Researcher: The target is a pyridoxamine 5'-phosphate oxidase family protein from Ferrimicrobium sp.: MDDSTSHWTKLAVELDEHRNFWLATVNLDNTPHVAPIWGVVLEDRFLFYTSRVSRKARNIIRQPHVGLHLESAENVLIVYGNATDEGLPQHHPDVLTALEQKYDQPGDHDYLPSSDTSYDVLFSLNPTSALGWRLDDFEGSQIRWARKGNR

The starting minibinder is: DDDFSSIDKEFLGANPKALKEILAKMSPEQREKVVEYLEKIRPLYKEFKEGLINGTMSSEELEELWEKIDEDLDILEELLGPEDFDMIFYKR

A model of the two together, with the target as the first chain:
Amino acid sequence: MDDSTSHWTKLAVELDEHRNFWLATVNLDNTPHVAPIWGVVLEDRFLFYTSRVSRKARNIIRQPHVGLHLESAENVLIVYGNATDEGLPQHHPDVLTALEQKYDQPGDHDYLPSSDTSYDVLFSLNPTSALGWRLDDFEGSQIRWARKGNR
Amino acid sequence: DDDFSSIDKEFLGANPKALKEILAKMSPEQREKVVEYLEKIRPLYKEFKEGLINGTMSSEELEELWEKIDEDLDILEELLGPEDFDMIFYKR
Repeated sequence: MDDSTSHWTKLAVELDEHRNFWLATVNLDNTPHVAPIWGVVLEDRFLFYTSRVSRKARNIIRQPHVGLHLESAENVLIVYGNATDEGLPQHHPDVLTALEQKYDQPGDHDYLPSSDTSYDVLFSLNPTSALGWRLDDFEGSQIRWARKGNR
Repeated sequence: DDDFSSIDKEFLGANPKALKEILAKMSPEQREKVVEYLEKIRPLYKEFKEGLINGTMSSEELEELWEKIDEDLDILEELLGPEDFDMIFYKR
């Protein structure tokens, strides 16, 4: 169990090194929905935000299973888990600060909840498993992680 | 159309360019129905957000209100089509 938690910490660090993510959610008719998101890691938790009326948010509220992955098909990290509704991003000043620090390029702040209150839901990712690899060293770079004891 | 000239971006988060383009393709009758549901949702969503902001509603009350909002959003999505709905209400 401690070993599994330690591995997640390393994966969380890797997530935070990337700006953009793809989020997969499940529509009511069980078809896939995929959309890009921004997110930040705080205390080994991946947190992301969007508008509560968006398809991805409505999907999570109805059924919380998600997939999250990096942009690249050559440097792959895929995380499966459940998203939890943490309420308004504006009620989480530590998250707002972390987002401002991460997304600090010109024009970025227009797309943050500190600037636009239509970004009105914060989710935290509760990971259950992850896998990854680099295409140029597939055998040597493989990552597999799963939460133990809570299947 | 005129009902949307003052869309509160903070309230609904709709993409105004996408909404304008999509509404322009609709018949006046279809457009009027879309506006009707947006105006129906607006006060419910305002109440929901105020309940979240102020902490004045229980989890059960928020869930019940959200379910009403979600039902109306489903109807709005049927009127627009799922792809157009996604384009209008897409946020990062």

All structures and binding outcomes here are computed, not measured.

The first round pairs binder substitutions Gly13Gln and Leu73Glu. Gly13 grazes target Ser118, while Leu73 packs on target Val53 and Arg58. Would dropping this pair mean missing a better binder?

Modeller: No, predicted binding falls sharply, so the starting design remains our reference. No reliable bound arrangement emerges. Burying a charge against Val53 is a plausible cause, though Gln13 may contribute.

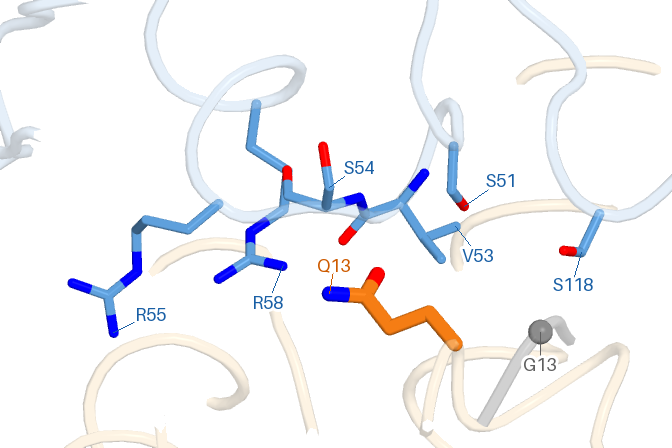
Gly13Gln near target Val53 and Ser118, with the old residue gray, the new orange and the target blue. Dashes in these pictures mark polar contacts in a single prediction; the text follows the consensus of the predictions, so the two can differ.

Researcher: Would Glu77Gly with Phe85Leu loosen the hold? Glu77 forms salt bridges with target Arg55 and Arg58; Phe85 brushes Val53 and Arg58.

Modeller: No, the predicted hold is about unchanged. Gly77 loses contact, and Leu85 only skims the arginines. Binder Asp86 picks up a salt bridge to Arg55, perhaps compensating.

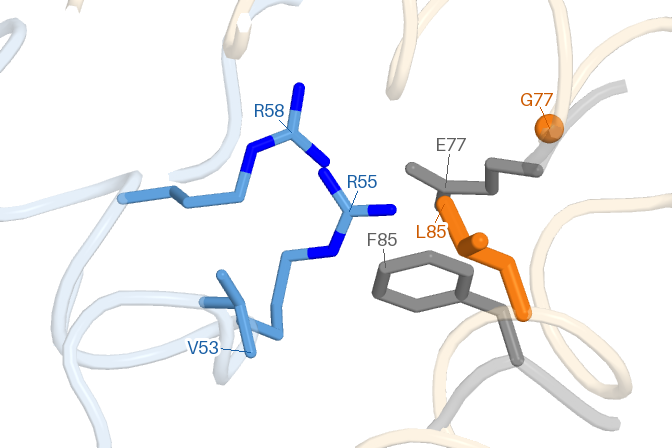
Glu77Gly and Phe85Leu near target Val53, Arg55 and Arg58.

Researcher: What do Glu10Lys and Leu52Glu do? Glu10 has no steady partner, and Leu52 rests on target Leu88.

Modeller: Predicted binding holds steady. Glu52 still reaches Leu88 and pairs with target Arg52, but hydrogen bonds to target Thr117 and His91 disappear, possibly cancelling the benefit.

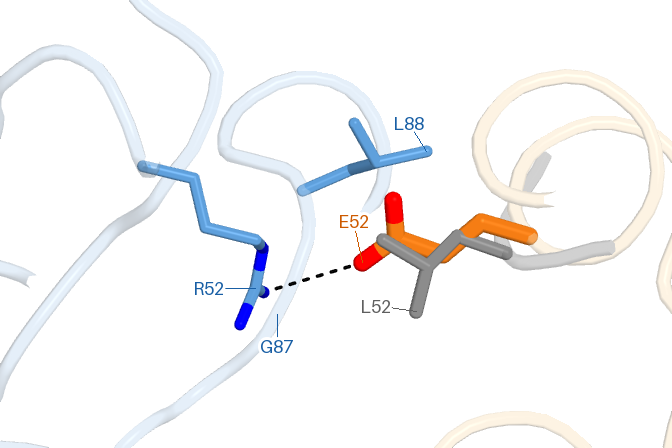
Leu52Glu beside target Arg52 and Leu88.

Researcher: Would Phe48Tyr with Asp74Glu be a gain or a loss? Phe48 lies against target Arg52; Asp74 pairs with Arg58 and Arg62.

Modeller: Neither, in the predictions. Tyr48 adds a hydrogen bond to Arg52, while the longer Glu74 keeps only Arg62, apparently an even trade.

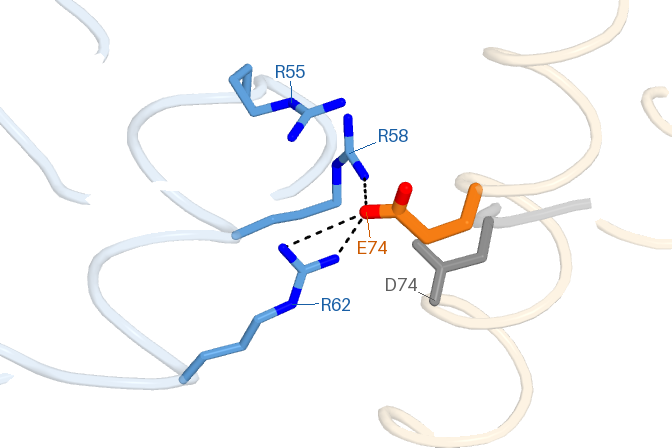
Asp74Glu near target Arg58 and Arg62.

Researcher: Do Glu10Asp and Arg92Glu disrupt association? Glu10 has no lasting contact, and the terminal Arg92 packs on target Trp38.

Modeller: Yes, predicted association weakens. Glu92 shifts to target Tyr111, and Asp10 sits near target Asp116. Repulsion between those aspartates could contribute, as could losing the Trp38 contact.

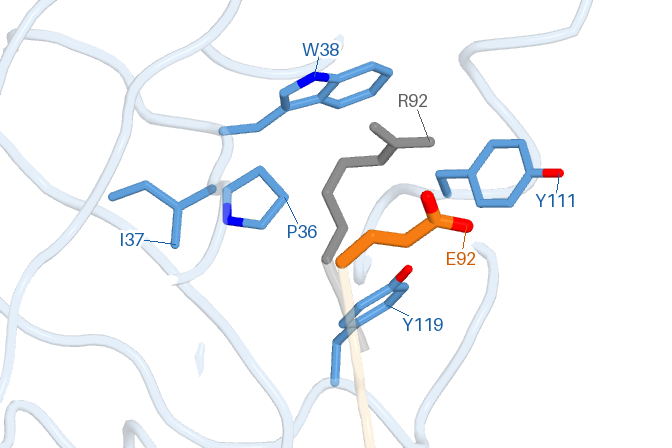
Arg92Glu near target Trp38 and Tyr111.

Researcher: I'm tempted to skip Asp74Ser with Tyr90Glu. Asp74 bridges to target Arg58 and Arg62, and Tyr90 sits on Pro36. Would I miss a better binder?

Modeller: Yes, it is predicted to bind better and becomes the reference. Ser74 hydrogen-bonds to Arg58. Glu90 hydrogen-bonds to target His33 and pairs with Lys56, while binder Asp86 engages Arg55. Acidic groups plausibly suit this basic stretch, though neither substitution can be credited alone.

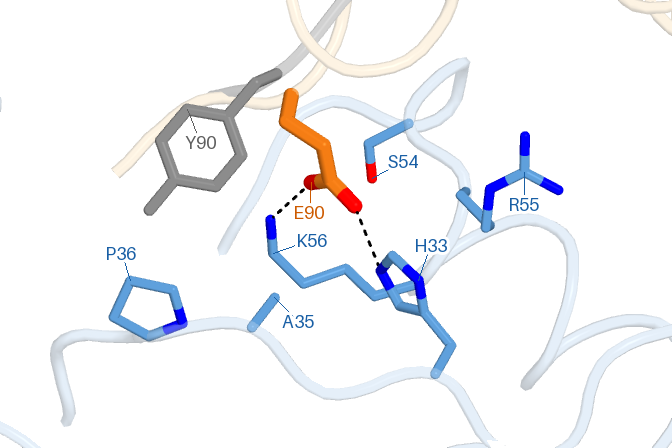
Tyr90Glu near target His33, Pro36 and Lys56.

Researcher: Would you expect Glu77Asp with Arg92Gln to loosen the hold? Glu77 pairs with target Arg55 and Arg58; Arg92 now touches Asn20 and Trp38.

Modeller: No, the modelled hold tightens, and both carry forward. Asp77 preserves the salt bridges, Gln92 packs on target Tyr111, and binder Glu90 trades His33 for Ser54. Glu92 also reached Tyr111, so that contact alone is no explanation. A neutral side chain or the shorter acid at 77 may fit better.

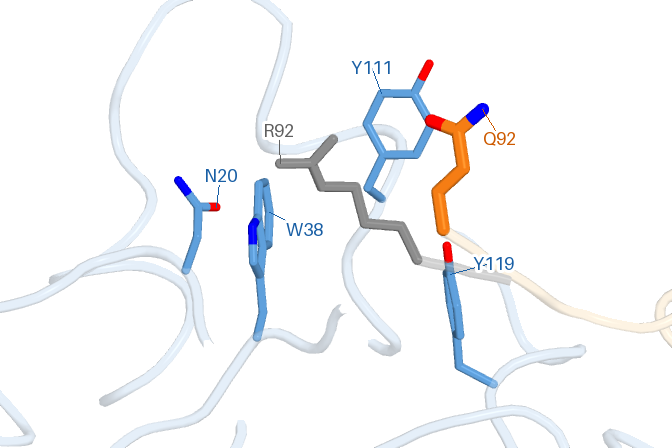
Arg92Gln near target Asn20, Trp38 and Tyr111.

Researcher: What do Leu12Phe and Leu52Gln do to binding? Leu12 grazes target Ser51 and Val53, and Leu52 contacts Leu88.

Modeller: Nothing notable is predicted. Phe12 packs on Val53 and Gln52 retains Leu88, though the hydrogen bond to target His91 goes. Binder position 52 seems to accept polar side chains long enough to reach Leu88.

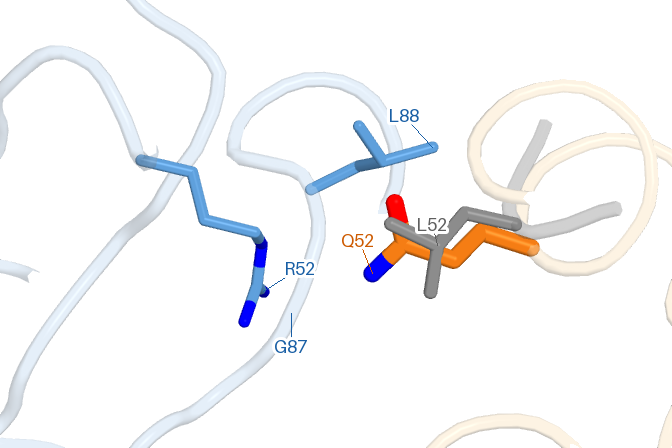
Leu52Gln beside target Arg52 and Leu88.

Researcher: Is Ile53Glu with Asp77Gln a gain or a loss? Ile53 packs on target Leu88, its backbone bonding to His91; Asp77 pairs with Arg55 and Arg58.

Modeller: Neither, by prediction. Glu53 preserves isoleucine's contacts, while Gln77 packs on Arg55 and hydrogen-bonds to Arg58. As glycine suggested, charge at 77 looks optional.

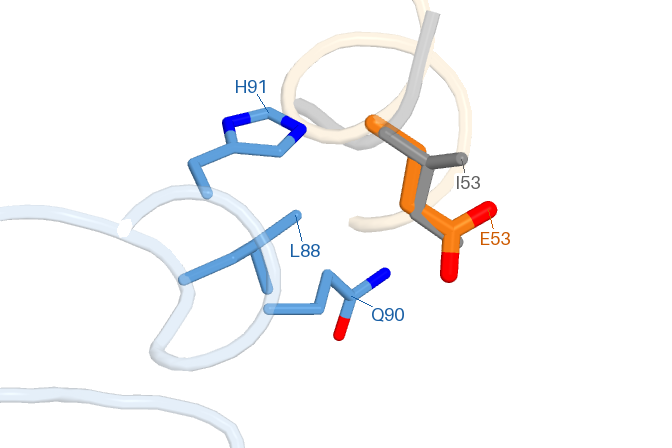
Ile53Glu near target Leu88 and His91.

Researcher: Do Glu10Gly and Ser74Pro disrupt association? Glu10 skims target Thr117 and Ser118; Ser74 hydrogen-bonds to Arg58 and Arg62.

Modeller: Yes, severely in the model. Gly10 loses contact and Pro74 hardly reaches Arg58. Binder Trp66 leaves target Arg58 and Ile61, and binder Asp70 loses its Arg58 salt bridge. Proline probably distorts the helix carrying them, although glycine could also destabilize the first helix.

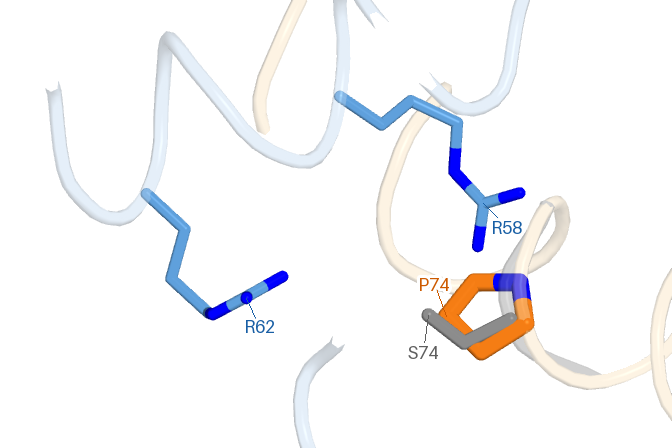
Ser74Pro near target Arg58 and Arg62.

Researcher: Pro82 only brushes target Arg55, and Phe85 skims Val53, Arg55 and Arg58. Would leaving out Pro82Ser with Phe85Tyr cost me a better binder?

Modeller: Yes, predicted binding improves, making this the reference. The Ser82 backbone hydrogen-bonds to Arg55. Tyr85 packs on Arg58 and hydrogen-bonds to it and to the Val53 backbone. Its hydroxyl likely turns a loose contact into an anchor, and together these changes seem to outweigh lost bonds to target Arg62.

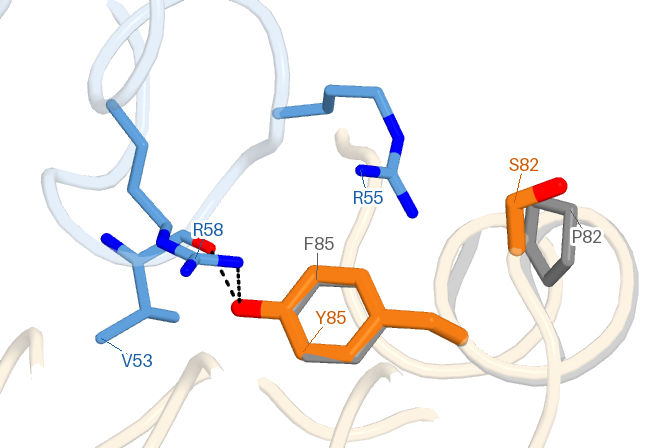
Phe85Tyr and Pro82Ser beside target Val53, Arg55 and Arg58.

Researcher: Would Ser82Tyr with Lys91Ser loosen the hold? Ser82 bonds to target Arg55. Lys91 packs on target Ser51 and Tyr119, hydrogen-bonds to Lys56 and Ser118, and pairs with Asp116.

Modeller: No, the expected hold is much the same, although Ser91 loses all steady contact. Tyr82 keeps the backbone bond and adds packing on target Asn27 and Arg55, while binder Lys9 takes over Asp116. These may offset the loss.

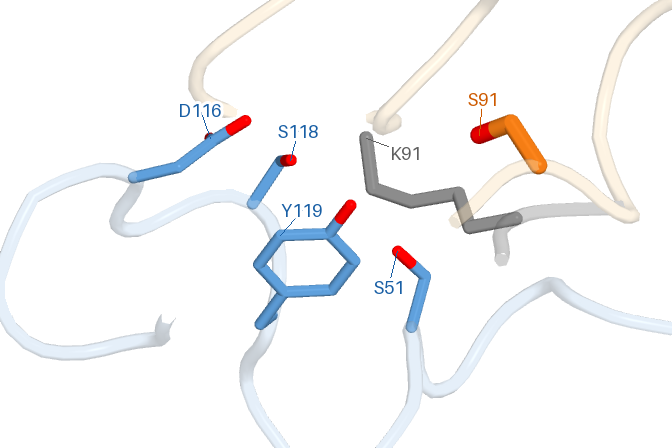
Lys91Ser near target Ser51, Asp116, Ser118 and Tyr119.

Researcher: What do Tyr45Lys and Trp66Val do? Tyr45 packs on target Val53 and hydrogen-bonds to Asp120; Trp66 covers Arg52, Arg58 and Ile61.

Modeller: They greatly weaken predicted binding. Lys45 keeps Val53 and pairs with Asp120, but binder Lys49 loses Asp120 and Thr117, so one lysine seemingly displaces another. Val66 scarcely reaches Arg52 and Ile61, probably being too small to replace tryptophan's broad ring.

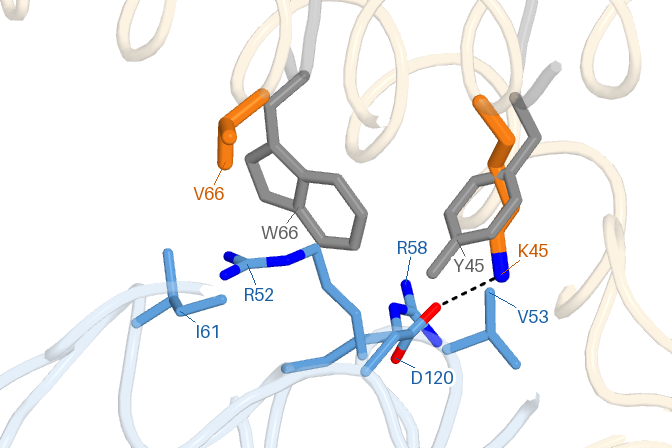
Tyr45Lys and Trp66Val near target Arg52, Val53, Ile61 and Asp120.

Researcher: Would Leu73Gly with Tyr85Phe be a gain or a loss? Leu73 packs on target Val53 and Arg58, and Tyr85 hydrogen-bonds to both.

Modeller: A large predicted loss. Gly73 only grazes Arg58, and Phe85, lacking the hydroxyl, makes just glancing contacts. Both substitutions strip the same patch, so their shares are unclear.

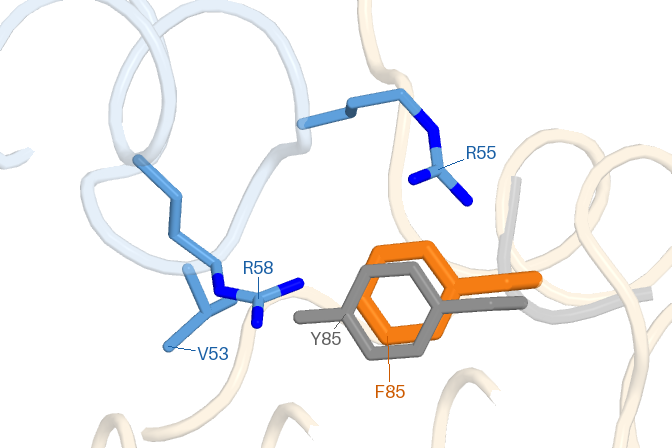
Tyr85Phe near target Val53, Arg55 and Arg58.

Researcher: Do Ile53Thr and Glu90Ser disrupt association? Ile53 contacts target Leu88 and His91. Glu90 lies along Ser54 and Arg55, bonds to the Arg55 and Lys56 backbone, and pairs with Lys56.

Modeller: No, computed association is essentially unaffected. Only the new residues' backbone bonds, to His91 and Lys56, remain. The lost side-chain contacts appear dispensable, which cautions against crediting the earlier gain to Glu90's salt bridge.

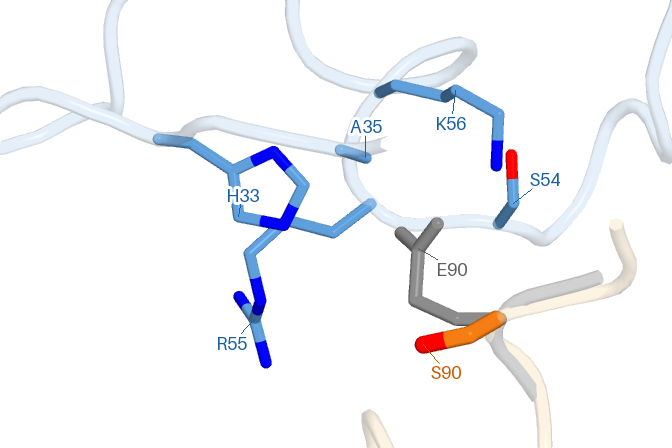
Glu90Ser near target Ser54, Arg55 and Lys56.

Researcher: Would I miss a better binder by dropping Leu73Glu with Asp86Leu? Leu73 rests on target Val53 and Arg58, and Asp86 pairs with Arg55.

Modeller: No, predicted binding declines steeply, with no dependable bound structure. Losing Asp86's charge may hurt, but every replacement of Leu73 accompanies a large drop. That suggests its hydrophobic packing matters, although it never changes alone.

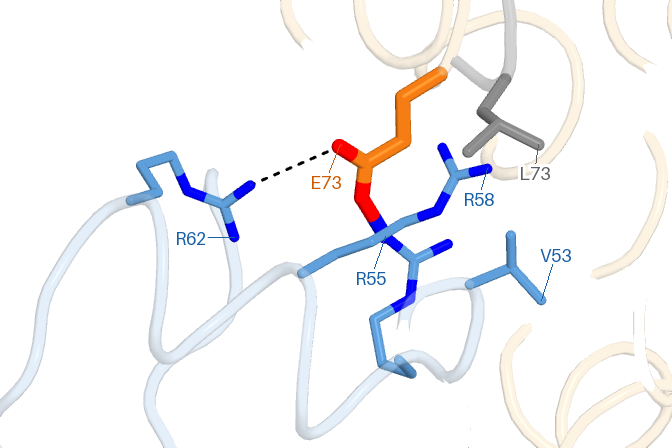
Leu73Glu near target Val53 and Arg58.

Researcher: Would Asp77Tyr with Lys91Leu loosen the hold? Asp77 pairs with target Arg55 and Arg58; Lys91 reaches Ser51, Lys56, Asp116, Ser118 and Tyr119.

Modeller: Yes, the predicted hold loosens. Leu91 makes no steady contact. Tyr77 packs on and hydrogen-bonds to Arg55, while binder Ser82, Asp86 and Glu90 lose contacts there. The ring may crowd them out, and unlike with Ser91, no other lysine takes over Asp116.

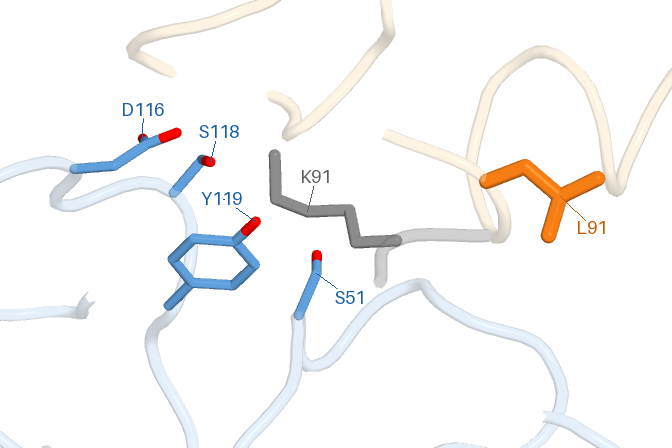
Lys91Leu near target Ser51, Asp116, Ser118 and Tyr119.

Researcher: Which design is best overall?

Modeller: The reference carrying Asp74Ser, Glu77Asp, Pro82Ser, Phe85Tyr, Tyr90Glu and Arg92Gln, predicted to bind far better than the start: DDDFSSIDKEFLGANPKALKEILAKMSPEQREKVVEYLEKIRPLYKEFKEGLINGTMSSEELEELWEKIDEDLSILDELLGSEDYDMIFEKQ

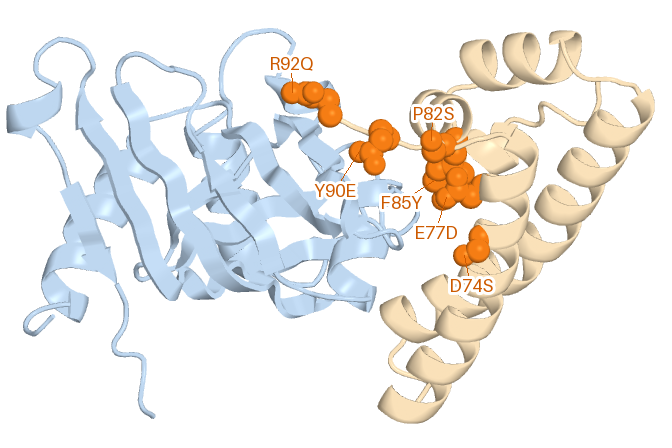
The final complex, with the target pale blue, the binder pale orange and side chains differing from the start as orange spheres.

Researcher: What does this target want from a binder?

Modeller: The predictions favor close packing around target Arg52, Val53 and Arg58, with polar partners for the nearby basic residues. On the binder, that means a broad aromatic at 66, hydrophobic leucine at 73 and a hydrogen-bonding tyrosine at 85, with Phe48 and Phe89 adding cover. Asp70, Ser74, Asp77, Ser82 and Asp86 engage target Arg55 or Arg58, while Tyr45 and Lys49 meet target Asp120. Target Asp116 seems to want a lysine, from binder position 91 or elsewhere.

Binder positions 52, 53 and 90 tolerate polar replacements, and 77 can lose its charge. Since substitutions come in pairs, individual effects remain inferences, but the predictions argue against charge or glycine at 73, proline at 74, a small residue at 66, a competing lysine at 45, a bulky ring at 77 and acids crowding target Asp116.